The target is Stage V sporulation protein S. An antibody Fv is modelled against a site made of strands and adjoining loops, rich in acidic side chains.

Target sequence: MEVLKVSARSRSTAVAGAIAGVIREGNVAEVQAIGAGAVNQAVKAVAIARTYLEEDGIDIVCIPSFVEIDIDGQERTAVKLTVRRAS

Starting Fv: VH: QVQLVQSGGEVKKPGASVKVSCKASGYSLSENGISWVRQAPGQGLEWMGWINGWLVETKYAQKVQGRVSMTIDTHTSTANMELRSLRSDDTAVYYCAKFDYEVLREKDYKGKAVWGQGTTVTVSS VL: DVVMTQSPLSLPVTLGQPASISCRSSQSLLQRLGHNALSWFQQRPGQSPRRLIYKASYRDSGVPDRFSGSGSGTDFTLKISRVEAEDVGVYYCMQTVEFPYTFGGGTKVEIK

The site takes in target Lys5 to Ser7, Arg9, Gln32 to Ile34, and a stretch from Val67 to Thr77 that loops at Asp72 and Gly73. Binder residues are marked HC (heavy chain) or LC (light chain), and unmarked residues are the target's. Numbering runs sequentially along each chain and follows no antibody scheme. Every structure and every effect on binding described here comes from computation, not from experiment. Each mutant is built on the best design so far, the incumbent.

LC Gln31 lies against Glu75 and hydrogen-bonds to its backbone, while LC Tyr101 rests on Gln74. Do LC Q31E and LC Y101E together leave predicted binding unchanged?

Prediction: No, binding goes down, and the starting design remains the incumbent. The mutant cannot be placed reliably on the target. Adding carboxylates near an acidic stretch probably causes repulsion, though neither edit is tested alone.

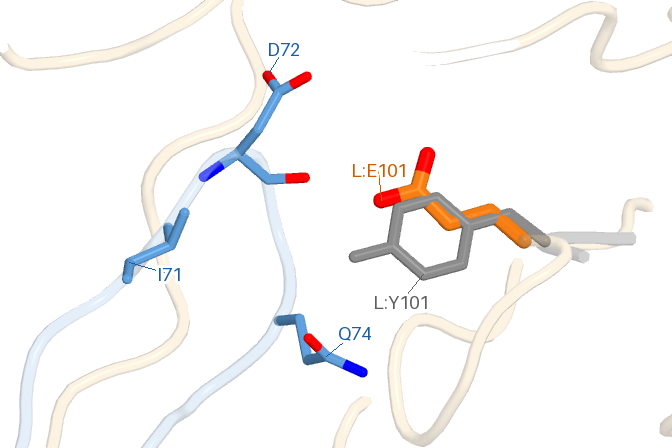
LC Y101E laid onto the earlier pose, with the old side chain gray, the new one orange, and target Ile71, Asp72 and Gln74 blue. Only one of the repeated predictions is pictured each time, with dashes for its possible hydrogen bonds; only those that persist from model to model count as bonds in the text.

HC Glu57, in CDR-H2, forms a salt bridge with Arg76. Rank HC E57D against the incumbent: which is expected to bind more strongly?

Prediction: Neither; they look equivalent, and the edit is not kept. Aspartate, a carbon shorter, loses the bridge, and HC Trp50 leaves Ile71. LC Tyr101 gains a hydrogen bond to the Asp72 backbone, which may compensate.

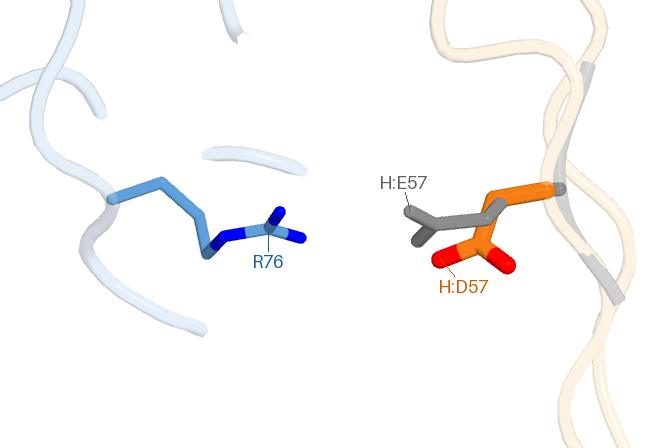
HC E57D beside target Arg76.

HC Glu31 grazes Lys5, and HC Tyr101 lies against Asp70. Does a mutant with HC E31Y and HC Y101H retain less predicted affinity than the incumbent?

Prediction: Yes, it retains less and is dropped. The new tyrosine meets Lys5 and hydrogen-bonds to Ser10, but the histidine finds no lasting partner. The pose shifts, pairing HC Glu102 with Lys5 while taking HC Trp50 off Ile71 and HC Val56 off Arg9. The lost packing may outweigh the gains.

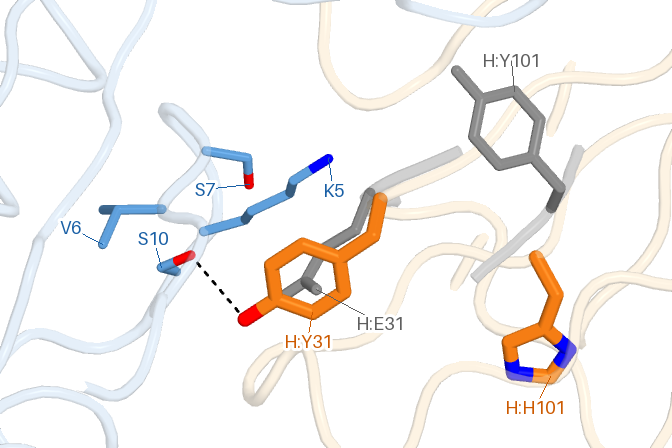
HC E31Y and HC Y101H with target Lys5, Val6, Ser7 and Ser10, the old binder laid onto the new pose.

HC Asp100 only brushes Asp70 and Asp72, and LC Leu33 leans on Glu68. With HC D100E and LC L33M, does the modelled binder become less sticky?

Prediction: No, it is about equally sticky, so the incumbent stays. The glutamate reaches Asp72. The methionine touches Glu68 and Glu75, and its backbone hydrogen-bonds to the latter. Bringing one acid against another may cancel the benefit of the added contact.

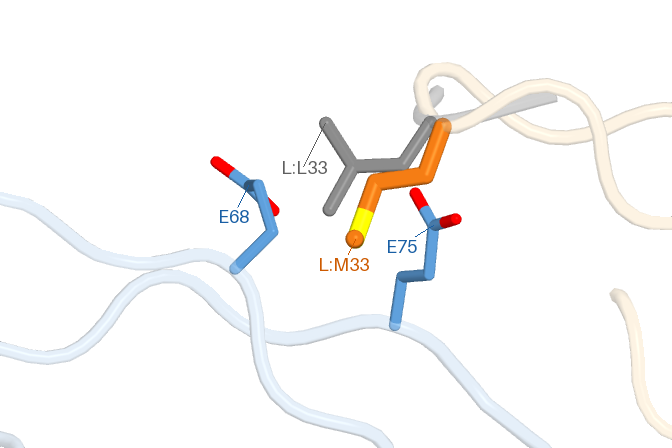
LC L33M with target Glu68 and Glu75, the old binder laid onto the new pose.

HC Trp54 nestles among Lys5, Ser7, Gln32, Ile34, Ile69 and Ile71 and hydrogen-bonds to the Val6 backbone. LC Phe99 skims Gln74. Would HC W54G with LC F99H be expected to bind better or worse than the incumbent?

Prediction: Worse, and both edits are discarded. No dependable pose emerges. Glycine cannot replace the broad indole surface or its hydrogen bond, which is the likeliest cause, although the histidine may contribute.

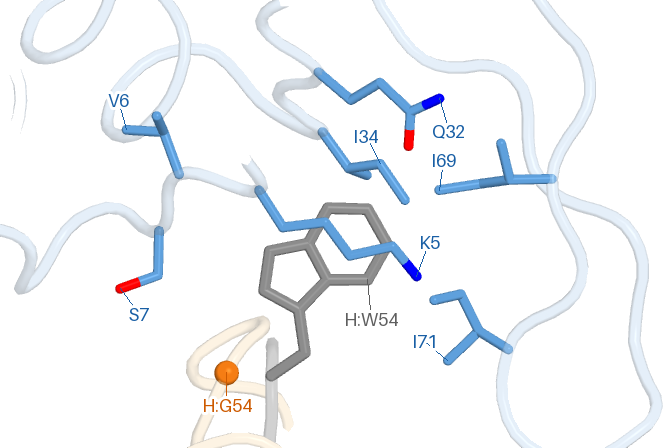
HC W54G among target Lys5, Val6, Ser7, Gln32, Ile34, Ile69 and Ile71.

LC Gln31, in CDR-L1, contacts Glu75 and bonds to its backbone. Does LC Q31H leave predicted binding unchanged?

Prediction: Yes, essentially unchanged, and glutamine stays. Histidine still lies against Glu75 but gives up the hydrogen bond. New bonds join the HC Glu31 backbone to Lys5 and LC Tyr101 to the Asp72 backbone, so the original bond seems replaceable.

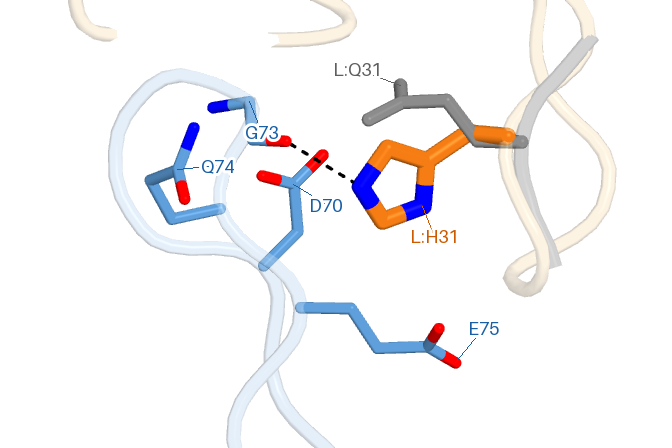
LC Q31H with target Asp70, Gly73, Gln74 and Glu75, the old binder laid onto the new pose.

HC Gly33, in CDR-H1, sits just within reach of Asp72. Rank HC G33L against the incumbent: which is expected to bind more strongly?

Prediction: The incumbent binds more strongly and is retained. The mutant's placement is too uncertain for contacts to explain this. Plausibly, a bulky nonpolar side chain crowds the space that Asp72 occupies.

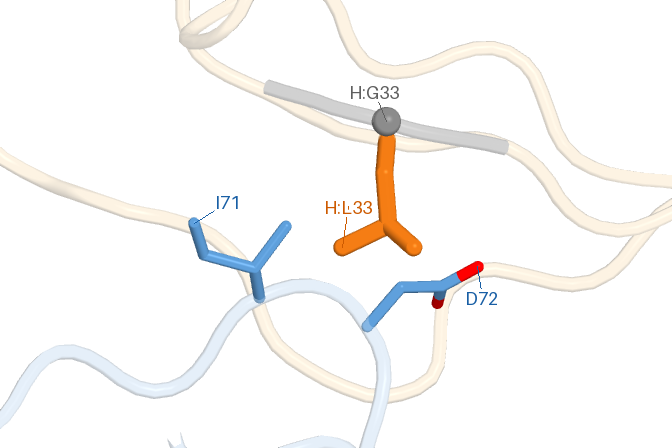
HC G33L laid onto the earlier pose, near target Ile71 and Asp72.

HC Tyr109, in CDR-H3, makes only glancing contact with Glu68. Does the HC Y109L mutant retain less predicted affinity than the incumbent?

Prediction: No, it retains about the same, and is not adopted. Leucine makes no consistent contact, HC Trp50 leaves Ile71, and the LC Val97 backbone loses its bond to Gln74. The position appears too peripheral to matter much.

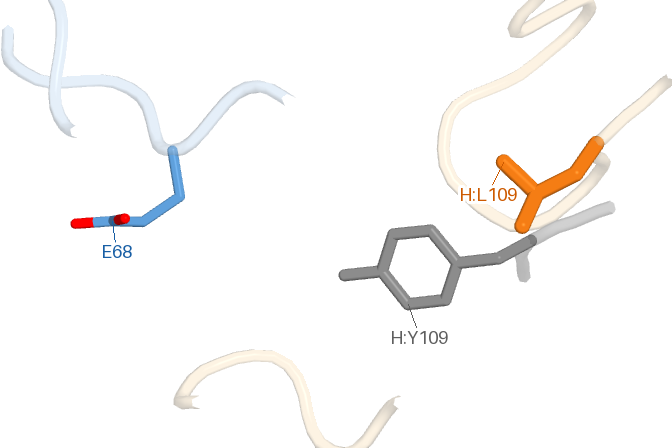
HC Y109L near target Glu68.

HC Tyr101 rests on Asp70, while LC Thr96, in CDR-L3, touches Gly73 and hydrogen-bonds to its backbone. With HC Y101E and LC T96K, does the modelled binder become less sticky?

Prediction: No, it becomes stickier, and both edits enter the incumbent. The lysine forms a salt bridge with Asp72, whereas the glutamate sits near the like charge of Asp70. HC Trp50 moves from Ile71 to Gln74, HC Leu55 gains Arg76, and LC Gln31 and LC Val97 lose hydrogen bonds. Pairing the charge of Asp72 is a plausible source of the gain, but neither edit is isolated.

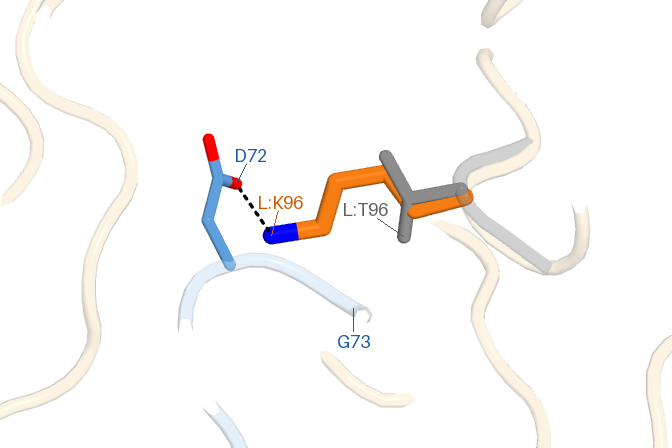
LC T96K with target Asp72 and Gly73, the old binder laid onto the new pose.

LC Leu33 now lies against both Glu68 and Glu75, its backbone bonded to Glu75. Would LC L33H be expected to bind better or worse than the incumbent?

Prediction: Worse, so leucine stays. Histidine keeps only Glu68, and contacts with Gln74 and Arg76 lapse elsewhere. Methionine earlier spanned both glutamates, suggesting that a flexible nonpolar chain fits along their carbon stems better than a polar ring.

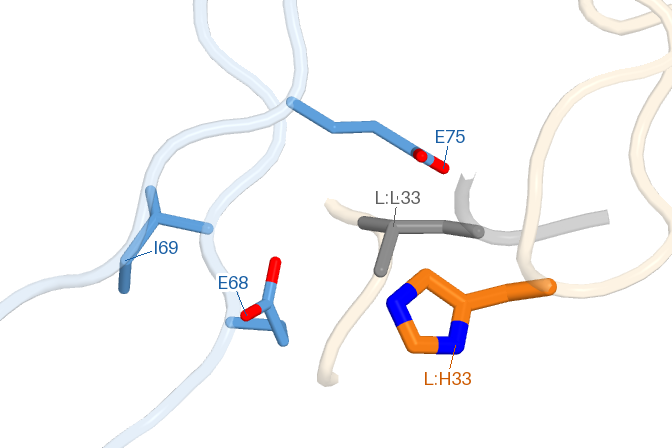
LC L33H with target Glu68, Ile69 and Glu75.

LC Arg32 forms a salt bridge with Glu68, lies along Glu75 and bonds to it through its own backbone. Does LC R32L leave predicted binding unchanged?

Prediction: No, binding falls steeply, and the edit is rejected. No trustworthy pose remains. Leucine removes a positive charge from beside these glutamates, probably costing CDR-L1 an anchor.

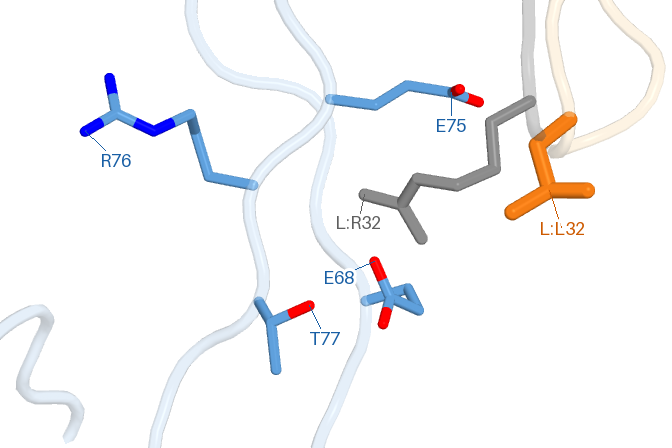
LC R32L with target Glu68, Glu75, Arg76 and Thr77.

The same LC Arg32, engaging Glu68 and Glu75, can be exchanged for a polar ring. Rank LC R32H against the incumbent: which is expected to bind more strongly?

Prediction: The incumbent does, and arginine stays. The backbone bond to Glu75 survives, but the salt bridge and packing go. Histidine is shorter and mostly neutral, so polarity alone seems insufficient.

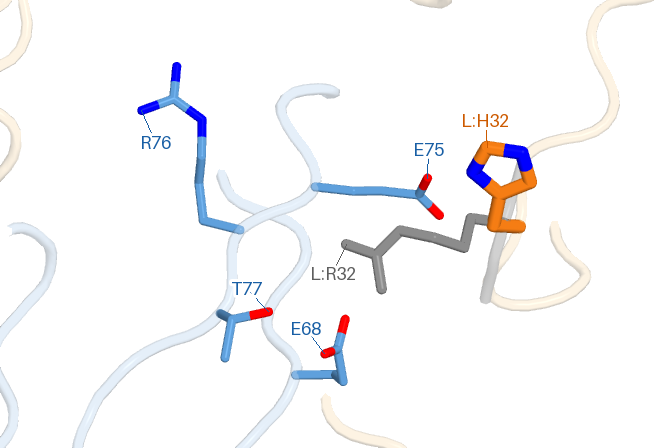
LC R32H with target Glu68, Glu75, Arg76 and Thr77.

HC Phe99, in CDR-H3, scarcely reaches Asp72. Does the HC F99Q mutant retain less predicted affinity than the incumbent?

Prediction: No, it holds more and becomes the incumbent. Glutamine settles against Asp72, which trades its hydrogen bond with HC Trp50 for bonds with HC Ser35 and the HC Asp100 backbone. Replacing a nonpolar ring with a slimmer amide likely lets the carboxylate sit among polar partners.

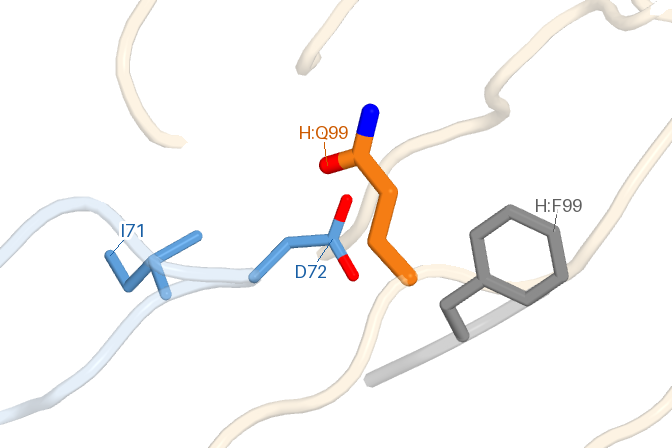
HC F99Q with target Ile71 and Asp72.

HC Ser35 now hydrogen-bonds to Asp72. With HC S35I, does the modelled binder become less sticky?

Prediction: Yes, less sticky, and serine is kept. Isoleucine has no hydroxyl and holds no stable contact. Asp72 parts from HC Gln99 and the HC Asp100 backbone, bonding instead to HC Trp50 and HC Asn52. This suggests that the arrangement around the serine suits Asp72 better.

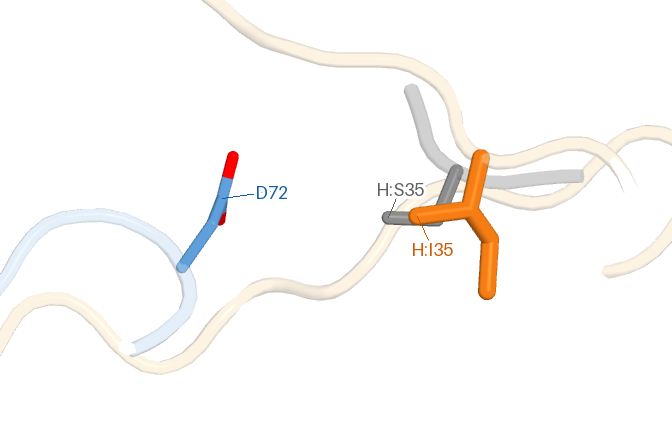
HC S35I beside target Asp72.

HC Leu104, in CDR-H3, presses on Glu68 and Asp70 and shares a backbone-to-backbone hydrogen bond with Glu68. Would HC L104G be expected to bind better or worse than the incumbent?

Prediction: Better, and the edit is carried forward. Glycine keeps the backbone bond, loses the packing and adds nothing, so the contacts do not explain the gain. Perhaps its flexibility helps the loop lie along the target strand.

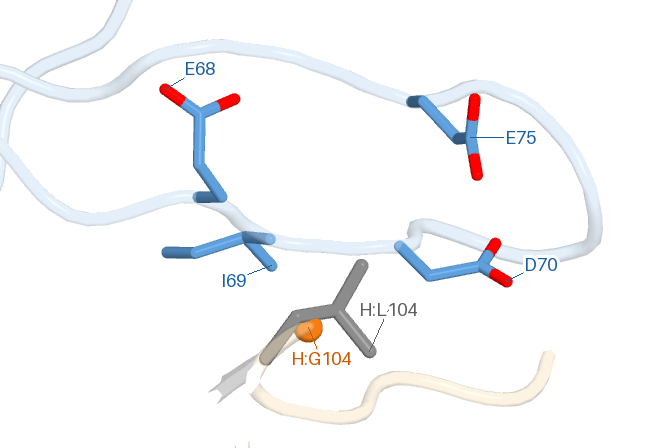
HC L104G with target Glu68, Ile69, Asp70 and Glu75.

HC Asn52 lightly touches Ile71, and HC Leu55 fits against Ile34, Ile71 and Arg76. Do HC N52L and HC L55V together leave predicted binding unchanged?

Prediction: No, binding drops sharply, and neither is kept. The new leucine reaches Ile71, but the shorter valine holds only Ile34. Backbone bonds from HC Glu31 to Lys5 and from HC Asp100 to the Asp72 side chain also vanish. Either edit could be disturbing the fit around CDR-H2.

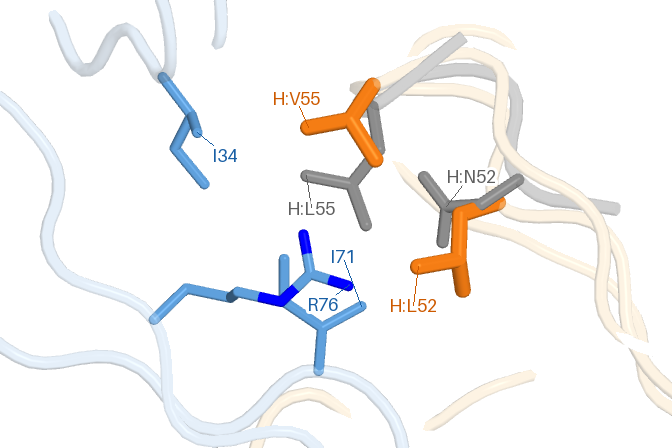
HC N52L and HC L55V with target Ile34, Ile71 and Arg76.

LC Arg32 pairs with Glu68 and bonds through its backbone to Glu75, while LC Phe99 now rests on Gln74. Rank LC R32Y with LC F99Y against the incumbent: which is expected to bind more strongly?

Prediction: The incumbent, by a wide margin, so it stands. LC Tyr99 adds a hydrogen bond to Gln74, but HC Trp50 leaves that residue and LC Tyr32 keeps only the backbone bond. The missing salt bridge is the likely cause, in keeping with the other replacements of this arginine.

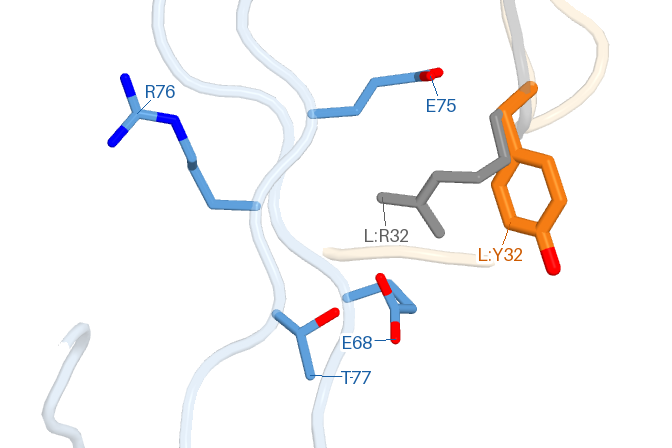
LC R32Y with target Glu68, Glu75, Arg76 and Thr77.

HC Asn32, in CDR-H1, hydrogen-bonds to Lys5. Does the HC N32S mutant retain less predicted affinity than the incumbent?

Prediction: No, it retains about the same, and asparagine stays. The shorter serine loses the bond, which may matter little because Lys5 has other partners.

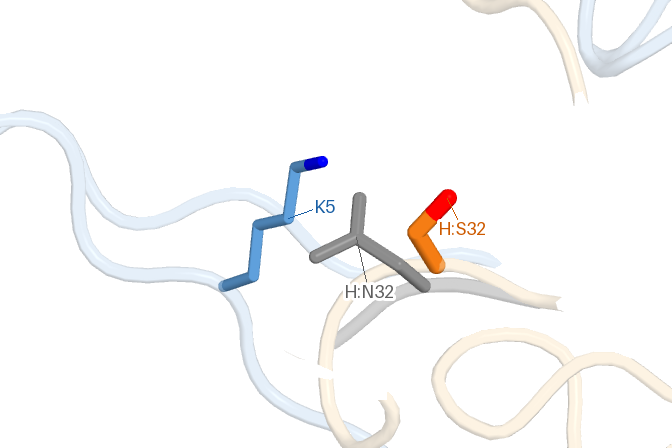
HC N32S near target Lys5.

The best design overall carries HC F99Q, HC Y101E, HC L104G and LC T96K. It is predicted to bind far better than the starting Fv, with a confidently modelled interface.

Final Fv: VH: QVQLVQSGGEVKKPGASVKVSCKASGYSLSENGISWVRQAPGQGLEWMGWINGWLVETKYAQKVQGRVSMTIDTHTSTANMELRSLRSDDTAVYYCAKQDEEVGREKDYKGKAVWGQGTTVTVSS VL: DVVMTQSPLSLPVTLGQPASISCRSSQSLLQRLGHNALSWFQQRPGQSPRRLIYKASYRDSGVPDRFSGSGSGTDFTLKISRVEAEDVGVYYCMQKVEFPYTFGGGTKVEIK

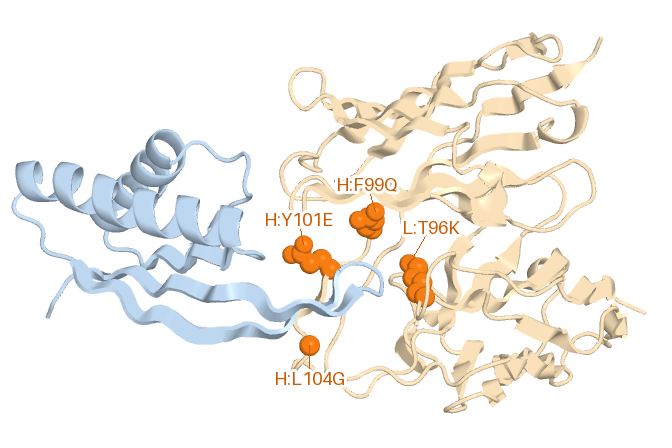
The whole final complex, with the target pale blue, the binder pale orange and the side chains that differ from the start as orange spheres.

The predictions favor a binder that meets the target's acids with well-placed positive charges. The clearest case is LC Arg32 at Glu68, joined in the final model by LC Lys96 at Asp72 and LC Lys55 at Asp70. Around Asp72 they favor small or polar residues, namely HC Gly33, HC Ser35 and HC Gln99. CDR-H3 pairs its backbone with those of Glu68, Asp70 and Asp72, and glycine is preferred to leucine at HC position 104. Acids can fit where they find a basic partner, as HC Glu57 does with Arg76 and HC Glu101 ultimately does with Lys5.

For packing, the predictions favor a large aromatic at HC Trp54 and aliphatic chains at HC Leu55 and LC Leu33, although the evidence for the HC positions comes from paired edits. They disfavor replacing LC Arg32, placing bulky nonpolar groups around Asp72, trimming the CDR-H2 side chains that cover Ile34 and Ile71, and putting acids at LC positions 31 and 101 together.